Side-chain replacements in a nanobody against a putative albicidin resistance protein

The target was a putative albicidin resistance protein from Gammaproteobacteria, possibly a single domain of it, with the sequence: MPPSRRWLNRPASRPAIIAYITEAFAESKLAIWARYLDEEEMAFTRQHYFDRLQEWPALVAKLHQACREGVAPDSASGQALARAWLELFQSYAGTRPQTLQKFRRAMEQEPHLMKGTWMTPAVLSWLQQATGSLMRQAQGPAAG

The starting binder was a nanobody (VHH), numbered here sequentially along its chain: EVQLVESGGGLVQAGGSLRLSCVASGITISNSVLAWYRQPPGNERDWVATIYRGSTQYADSVKGRFTVSRDNAKNTLYLQMNSLEPEDTATYYCWDSRLFIWGQGTLVTVSS

Structure prediction before any mutation:
């Protein structure tokens, strides 16, 4: 019996399942990041990774919806999602540019980091474009 | 309207001290990741310090000389800069993790 569209579109159930899976993979992610981060960077991440973990499922659902709907990464709504993503990411990664680059490199090189995240290559590519544009704007144009 | 306004910059002799303030309006900073950046004349903006929930991080070039702090009741981020060197000359900007608008910044000039 095919499920009705109503129960497939129950957002409260999706965030709870996503939060559970994310917690189950948390320690494996920390172990991978320990190979890229120095001790100070890793201590910050271990201390704060769980602080806002419960907020990720709703954001990931919005990212998938934006990708399915063809939202342009540099549009107002796309940039708002990029800001929300960066806020959550920076809460455990900090703001040091070299550290943020280490996280990006790890994501590119470590397929295991994608397990339990519900992120697809298409959504990751979209997000990379959106955050790249946002970070360039936040740095400001050179002498504008 | 949400704003970050930096202040406290000025001209100071090498070895001196300054305290920068960043007052937030239109938003509460209590759970934000907060940071200071600086842009030396003719150069790119560099990260200086981060504060989040009692954790701090510092660029190697300022570690031991600069202290980042915040006062949630005043909605204000601080940067205490001691033992200033000419290389610290820059426009200093604050950053809130929910904000992507840079203010005018506050200029610090350290003379020898």
């Amino acid at each position: 019996m095919p499920p009705s569209r109503r129960w497939l579109n129950r957002p409260a159930s999706r965030p709870a399942i996503i939060a559970y899976i994310t917690e189950a993979f948390a320690e494996s992610k920390l172990a991978i990041w320990a190979r890229y981060l120095d001790e100070e960077e890793m201590a910050f991440t271990r201390q704060h990774y769980f602080d806002r973990l419960q907020e990720w499922p709703a954001l990931v659902a919005k990212l998938h919806q934006a990708c399915r709907e063809g939202v342009a990464p540099d549009s107002a709504s796309g940039q708002a999602l990029a800001r929300a993503w960066l806020e959550l990411f920076q809460s455990y990664a900090g703001t040091r540019p070299q550290t943020l680059q280490k996280f990006r490199r790890a994501m590119e090189q470590e397929p295991h980091l994608m397990k339990g995240t519900w992120m697809t290559p298409a959504v990751l590519s979209w997000l990379q474009q959106a955050t790249g544009s946002l970070m360039r704007q936040a740095q400001g144009p050179a002498a504008g | 309207e949400v704003q970050l306004v930096e202040s406290g910059g000025g001209l100071v002799q090498a070895g001196g001290s300054l305290r920068l303030s960043c007052v937030a309006s239109g938003i509460t900073i209590s759970n934000s990741v907060l940071a200071w950046y600086r842009q030396p004349p003719g150069n790119e903006r560099d990260w200086v310090a981060t504060i989040y929930r009692g954790s701090t991080q510092y660029a190697d070039s300022v570690k031991g000389r600069f202290t980042v702090s915040r006062d949630n009741a005043k909605n204000t981020l601080y940067l205490q800069m001691n033992s200033l060197e000419p290389e610290d000359t820059a426009t200093y900007y604050c950053w809130d993790s929910r904000l992507f608008i840079w203010g005018q910044g506050t200029l610090v000039t350290v003379s020898s």

All structures and binding outcomes below were computed rather than measured.

Trial 1. Introducing Y52K and R53L into CDR2 of the binder decreased its predicted affinity for the target. In the starting design, Y52 lay against the target's F44, H48 and S91, while R53 formed a salt bridge with the target's D51. The variant could not be placed with confidence. Lysine lacks a ring to lay against aromatic neighbours and leucine cannot pair with a carboxylate, so either replacement may have been responsible. The starting design remained the running best.

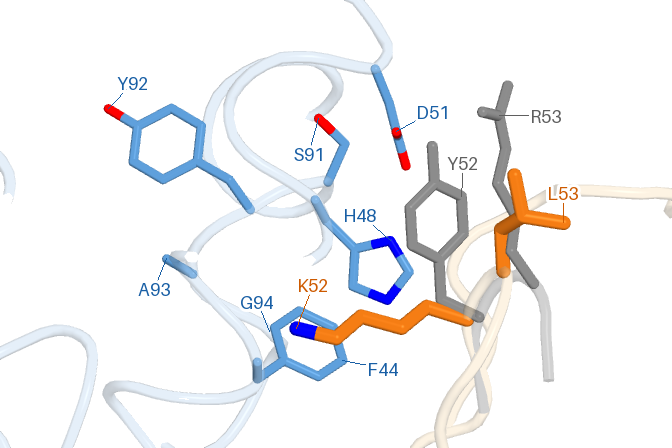
Y52K and R53L laid onto the earlier design's pose near the target's F44, H48, D51 and S91, with old side chains in gray, new ones in orange and target residues in blue. Throughout, dashed lines are the polar contacts of just the one model drawn; the text follows the consensus of the predictions, so the two can differ.

Trial 2. As a variant of the running best, T50L in CDR2 was predicted to be a weaker binder. The binder's T50 had formed a hydrogen bond with T95, in a loop of the target, and no reliable pose emerged with leucine. Leucine is larger and has no hydroxyl, which suggested a lost bond, crowding against the loop, or both. Threonine was retained.

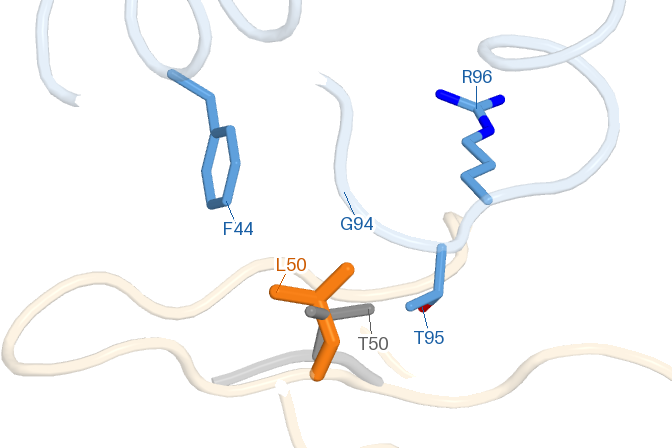
T50L laid onto the earlier design's pose beside the target's F44, G94, T95 and R96.

Trial 3. Once S55A was in CDR2, the computed affinity was lower. The binder's S55 had rested against the target's F44 and H48 and made hydrogen bonds to Q47 and H48. The alanine variant's position on the target was uncertain. Since alanine is serine without its hydroxyl, this small polar group probably helped to hold CDR2 against the target helix. The replacement was discarded.

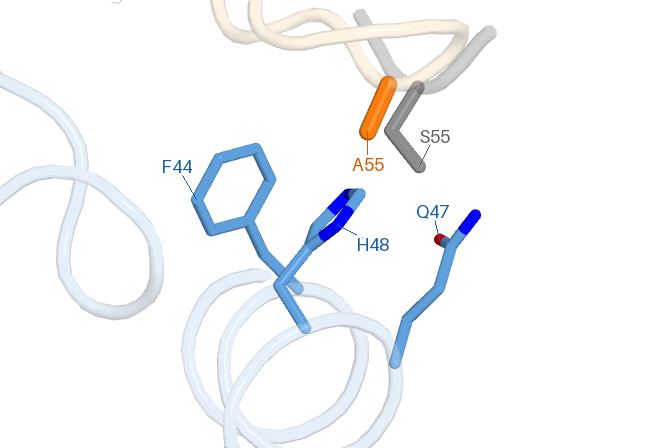
S55A with the target's F44, Q47 and H48.

Trial 4. Introducing R98Y into CDR3 decreased the binder's predicted affinity. Its R98 had packed against the target's E87, and the model gave no dependable arrangement for the variant. A flexible, positively charged side chain plausibly suited this acidic neighbour better than a rigid, neutral ring, although the starting design showed no salt bridge there. Arginine stayed.

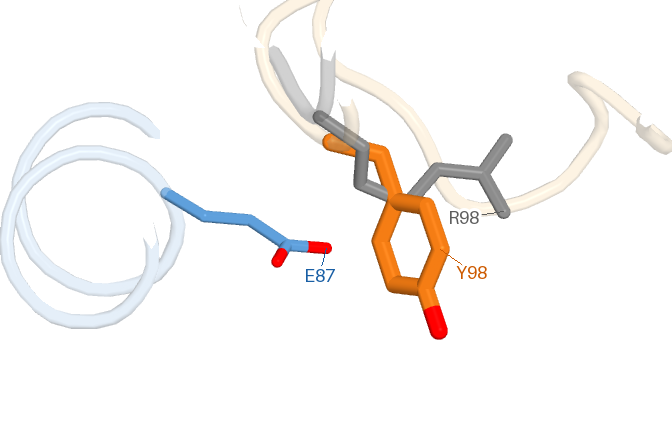
R98Y laid onto the earlier design's pose next to the target's E87.

Trial 5. The CDR2 variant R53S was expected to bind more weakly than the running best. The binder's R53 had both packed against the target's D51 and paired with its charge, whereas the serine variant lacked a well-defined binding mode. Serine is polar but short and uncharged. Made alone, this replacement supported the inference left open in trial 1, that the reach and charge of arginine mattered here. It was not kept.

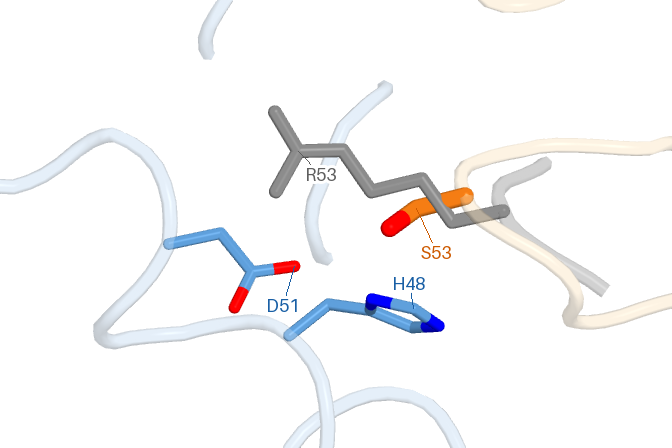
R53S with the target's H48 and D51.

Trial 6. With F100M in CDR3, predicted affinity was lower. The binder's F100 had sat among the target's R83, L86, L134 and A138, a largely nonpolar patch formed by helices. The methionine variant could not be positioned reliably. Methionine is also hydrophobic, so the patch appeared to prefer the broad, rigid face of a ring to a flexible chain. The running best was still the starting design.

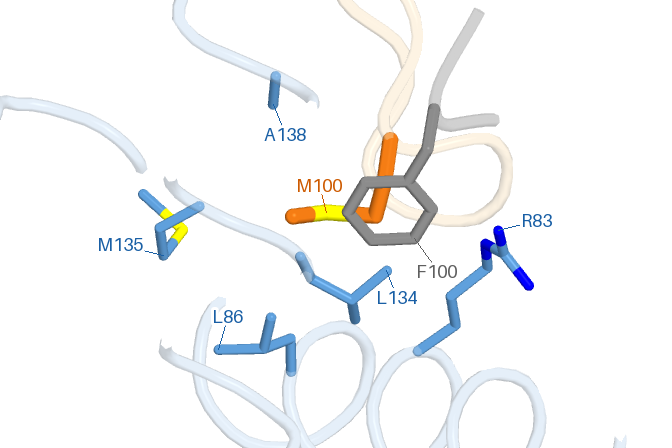
F100M among the target's R83, L86, L134, M135 and A138.

Trial 7. Introducing V33I into CDR1 increased the binder's predicted affinity. V33 had touched the target's S91, and I33 reached Q90 as well. Isoleucine keeps the branched shape of valine while adding a carbon, which may have filled the space beside the target helix more fully. Elsewhere, the binder's D60 gained a salt bridge with the target's R96. The binder also lost the packing of A35 on the target's T95, the hydrogen bond from Y37 to that residue's backbone, and the packing of S97 on the target's E87. The gain might therefore have reflected a shift of the wider interface. This variant became the running best.

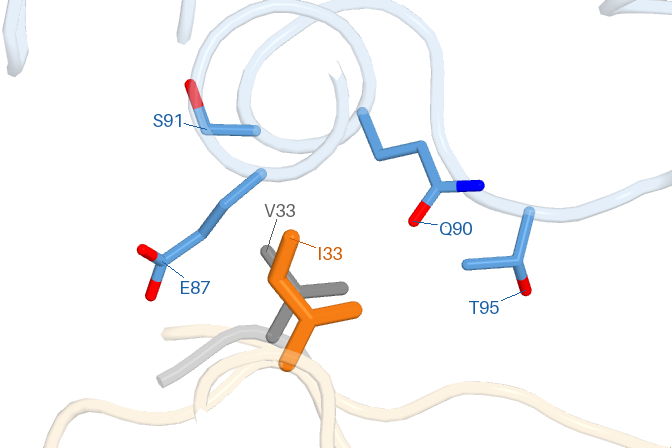
V33I with the target's E87, Q90, S91 and T95.

Trial 8. As a variant of the running best, T50Y in CDR2 was predicted to be a much weaker binder. Threonine had supplied a hydrogen bond to the target's T95, and with tyrosine no convincing complex was found. Tyrosine has a hydroxyl too, but carries it at the far end of a bulky ring. Taken with T50L, this suggested that the site needed a small side chain with its polar group near the backbone. T50 was kept.

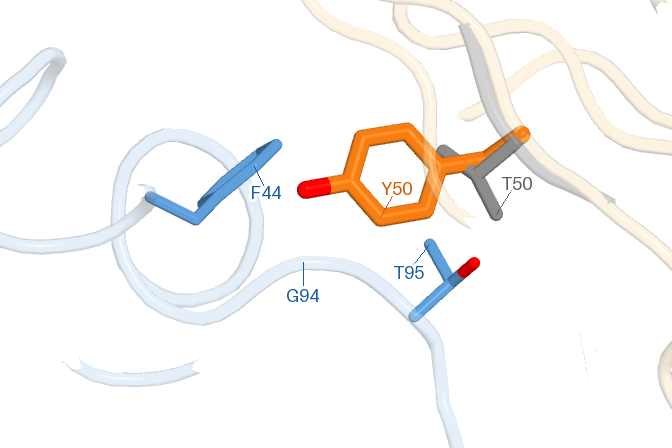
T50Y laid onto the earlier design's pose beside the target's F44, G94 and T95.

Trial 9. Once Y52L was in CDR2, the computed affinity was far lower. The binder's Y52 had packed against the target's F44, H48 and S91, while the leucine variant had no trustworthy pose. Hydrophobic character alone was evidently insufficient, perhaps because leucine offers neither the flat ring nor the hydroxyl of tyrosine. The replacement was set aside.

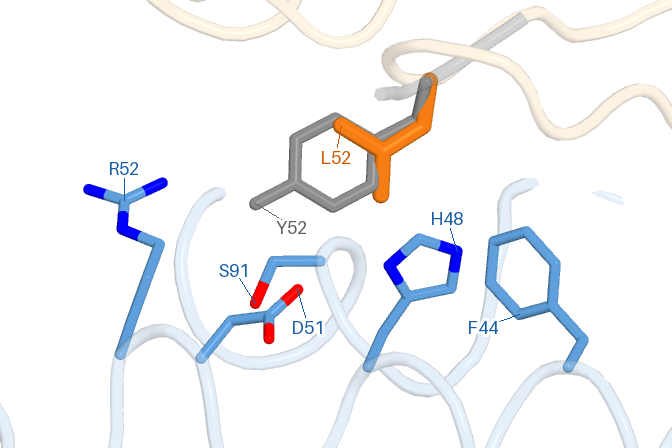
Y52L with the target's F44, H48, D51, R52 and S91.

Trial 10. Introducing I33Y into CDR1 together with T50V into CDR2 greatly decreased predicted affinity. The binder's I33 had lain against the target's Q90 and S91, and its T50 had bonded to the target's T95. How the variant would sit was unresolved. Tyrosine may have been too large at position 33, and valine, though shaped like threonine, cannot form a side-chain hydrogen bond. The two effects could not be separated, and neither replacement was carried forward.

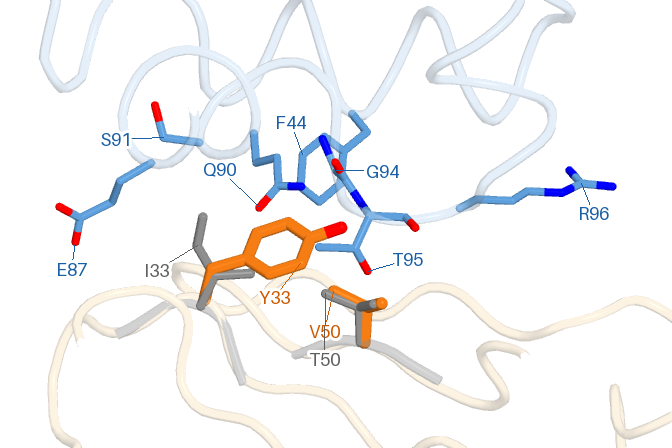
I33Y and T50V laid onto the earlier design's pose near the target's Q90, S91, G94 and T95.

Trial 11. The variant carrying Y52F in CDR2 and I101V in CDR3 was expected to bind far more weakly than the running best. The binder's Y52 had contacted the target's F44, H48 and S91, whereas I101 had no persistent contact. The variant could not be confidently placed, and the earlier contacts did not explain so large a loss: phenylalanine keeps the ring, and no hydrogen bond had been seen for Y52. Its hydroxyl may still have mattered, or I101 may have supported the shape of CDR3. Both original residues stayed.

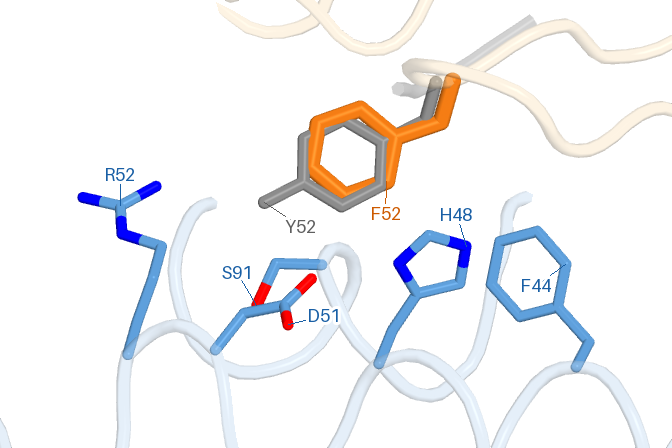
Y52F with the target's F44, H48, D51, R52 and S91.

Trial 12. With F100M in CDR3, now alongside I33, predicted affinity was lower. In the running best, F100 touched the target's M135 in addition to R83, L86, L134 and A138. Methionine again yielded no reliable pose. Its agreement with trial 6 strengthened the inference that this patch favoured a ring, and the replacement was dropped.

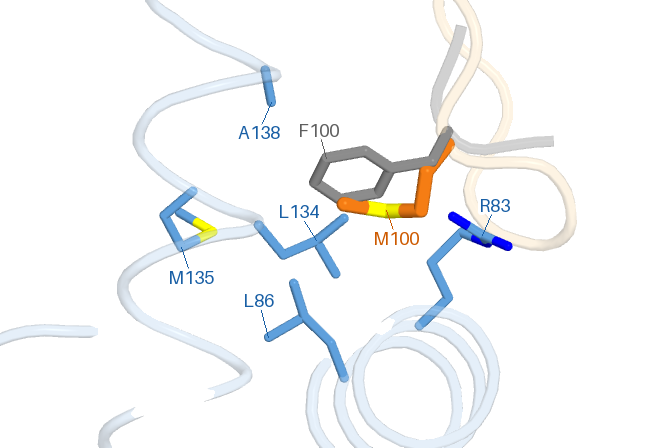
F100M with the target's R83, L86, L134, M135 and A138.

Trial 13. Introducing F100Y into CDR3 greatly increased the binder's predicted affinity. Y100 preserved the packing of phenylalanine against the target's R83, L86, L134 and A138, gave up the contact with M135, and added a hydrogen bond to Q90. Tyrosine plausibly suited a nonpolar patch with a polar rim, since its ring could cover the patch while its hydroxyl met the edge. This variant became the running best.

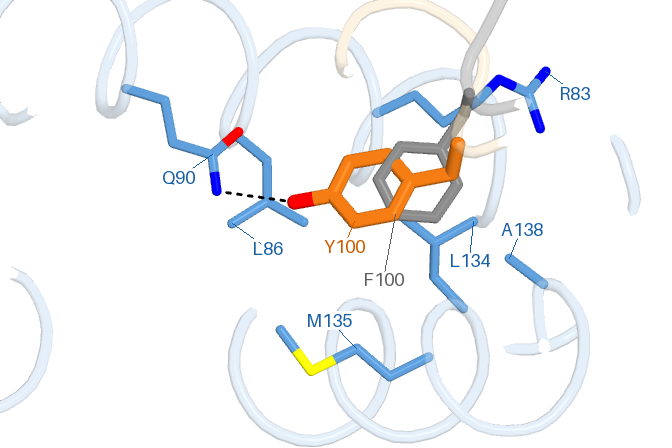
F100Y with the target's R83, L86, Q90, L134, M135 and A138.

Trial 14. As a variant of the running best, L34N in CDR1 combined with S97G in CDR3 was predicted to be a stronger binder. Neither leucine nor asparagine at position 34 made lasting contact with the target. The binder's S97 had by then formed a hydrogen bond with the target's E87, which G97 only grazed. These contacts did not account for the gain. Glycine may have let CDR3 settle differently, or asparagine may have acted through the nanobody's own structure, but neither was tested alone. Both were carried forward.

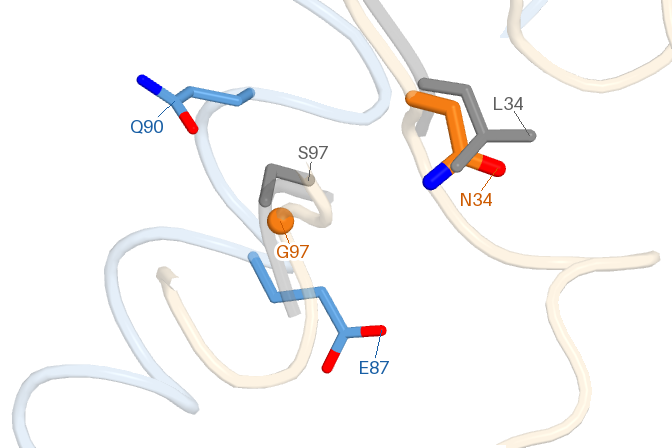
S97G and L34N, with the target's E87 and Q90.

Trial 15. Once Y100W was in CDR3, the computed affinity was essentially unchanged. Y100 had packed against the target's R83, L86, L134 and M135 and bonded to Q90. W100 kept that packing and added A138, but made no hydrogen bond. The larger ring may have compensated for the missing bond, which suggested that an aromatic surface was the more basic requirement. The running best retained tyrosine.

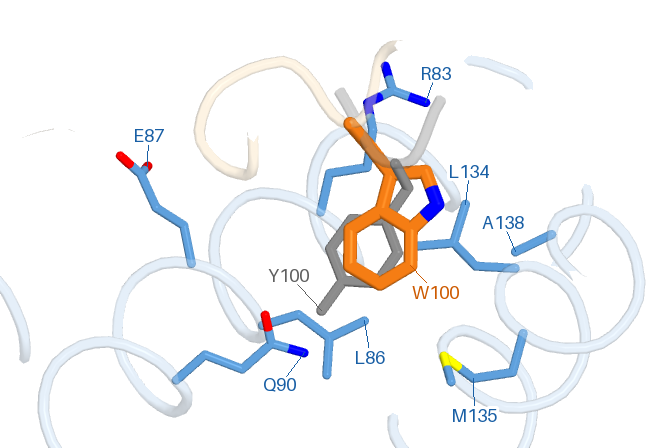
Y100W with the target's R83, L86, E87, Q90, L134, M135 and A138.

Trial 16. Introducing I33H into CDR1 sharply decreased the binder's predicted affinity. I33 had fitted against the target's Q90 and S91, and no credible pose was obtained with histidine. Although those neighbours are polar, the site seemed to prefer a compact aliphatic side chain to a polar ring. This reading was consistent with valine, isoleucine and the paired tyrosine replacement in trial 10. Isoleucine stayed.

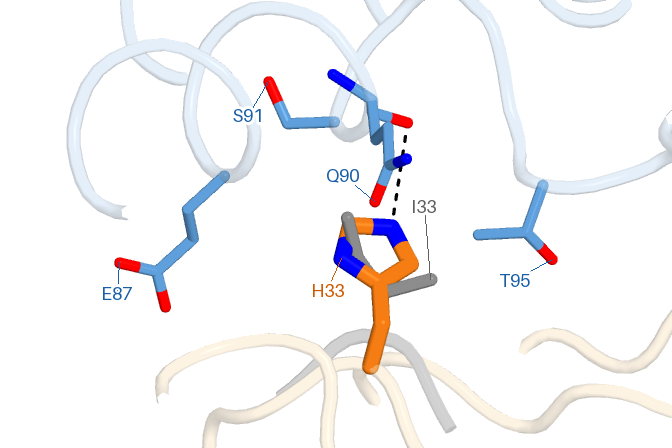
I33H with the target's E87, Q90, S91 and T95.

Trial 17. The CDR3 variant L99A was expected to bind more strongly than the running best. Both leucine and alanine only brushed the target's R83, so the local contacts offered little explanation. Elsewhere, the binder's I33 left the target's S91 and came against G94 and T95, and its Y37 regained the hydrogen bond to the backbone of T95. The binder's T50 stopped packing on that target residue, and its Q57 lost a bond to the same backbone. Removing bulk at the margin may have allowed the nanobody to reseat against the target loop. The replacement was kept.

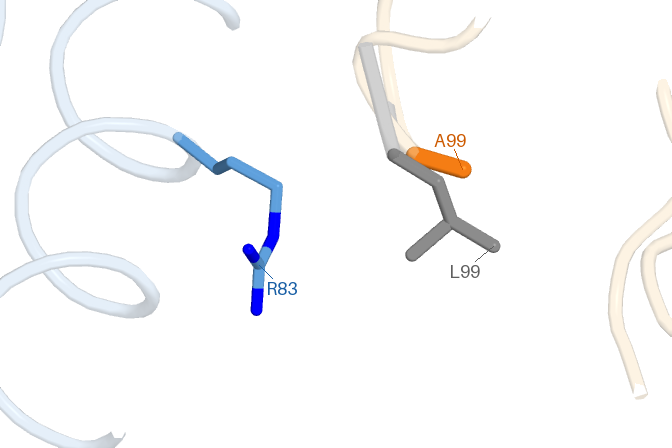
L99A beside the target's R83.

The best design overall carried V33I, L34N, S97G, L99A and F100Y. It had a confidently modelled interface and was predicted to bind far better than the starting design. Its sequence was: EVQLVESGGGLVQAGGSLRLSCVASGITISNSINAWYRQPPGNERDWVATIYRGSTQYADSVKGRFTVSRDNAKNTLYLQMNSLEPEDTATYYCWDGRAYIWGQGTLVTVSS

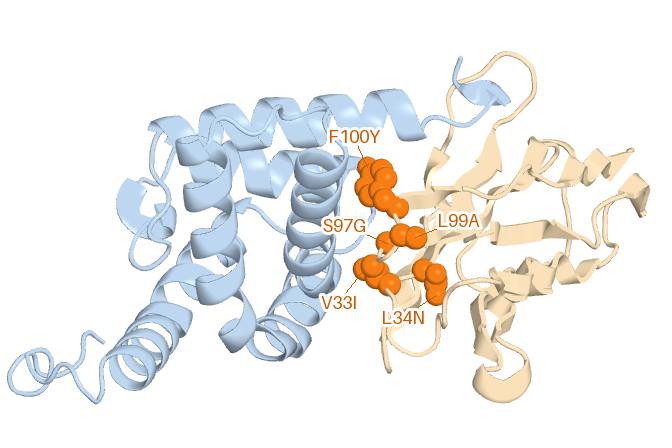
The whole final complex, with the target in pale blue, the binder in pale orange and the side chains that differ from the start as orange spheres.

In CDR2, the predictions favoured keeping the original side chains. These were the small hydroxyl-bearing T50 at the target's T95, the ring of Y52 against F44, H48 and S91, the positive charge of R53 at D51, and the hydroxyl of S55 at Q47 and H48. Untested binder residues also contributed contacts: Y37 and W47 held the target loop around T95, Q57 lay on F44, K63 paired with E40, W95 lay on Q90 and T95, and Y93 and W102 met A142 and A138, respectively.

In CDR1 and CDR3, the predictions favoured isoleucine at binder position 33, against the target's Q90, G94 and T95, and arginine at 98, which in the final design formed a salt bridge with the target's E87. Position 100 called for tyrosine or tryptophan on the target patch of R83, L86, L134, M135 and A138; the tyrosine's bond to Q90 was absent from the final model, but its packing persisted. Alanine was preferred at 99, and N34 with G97 was supported only as a pair. The predictions argued against rings at 33, bulk at 50, leucine at 52, methionine at 100, and removal of the hydroxyl at 55 or the positive charges at 53 and 98.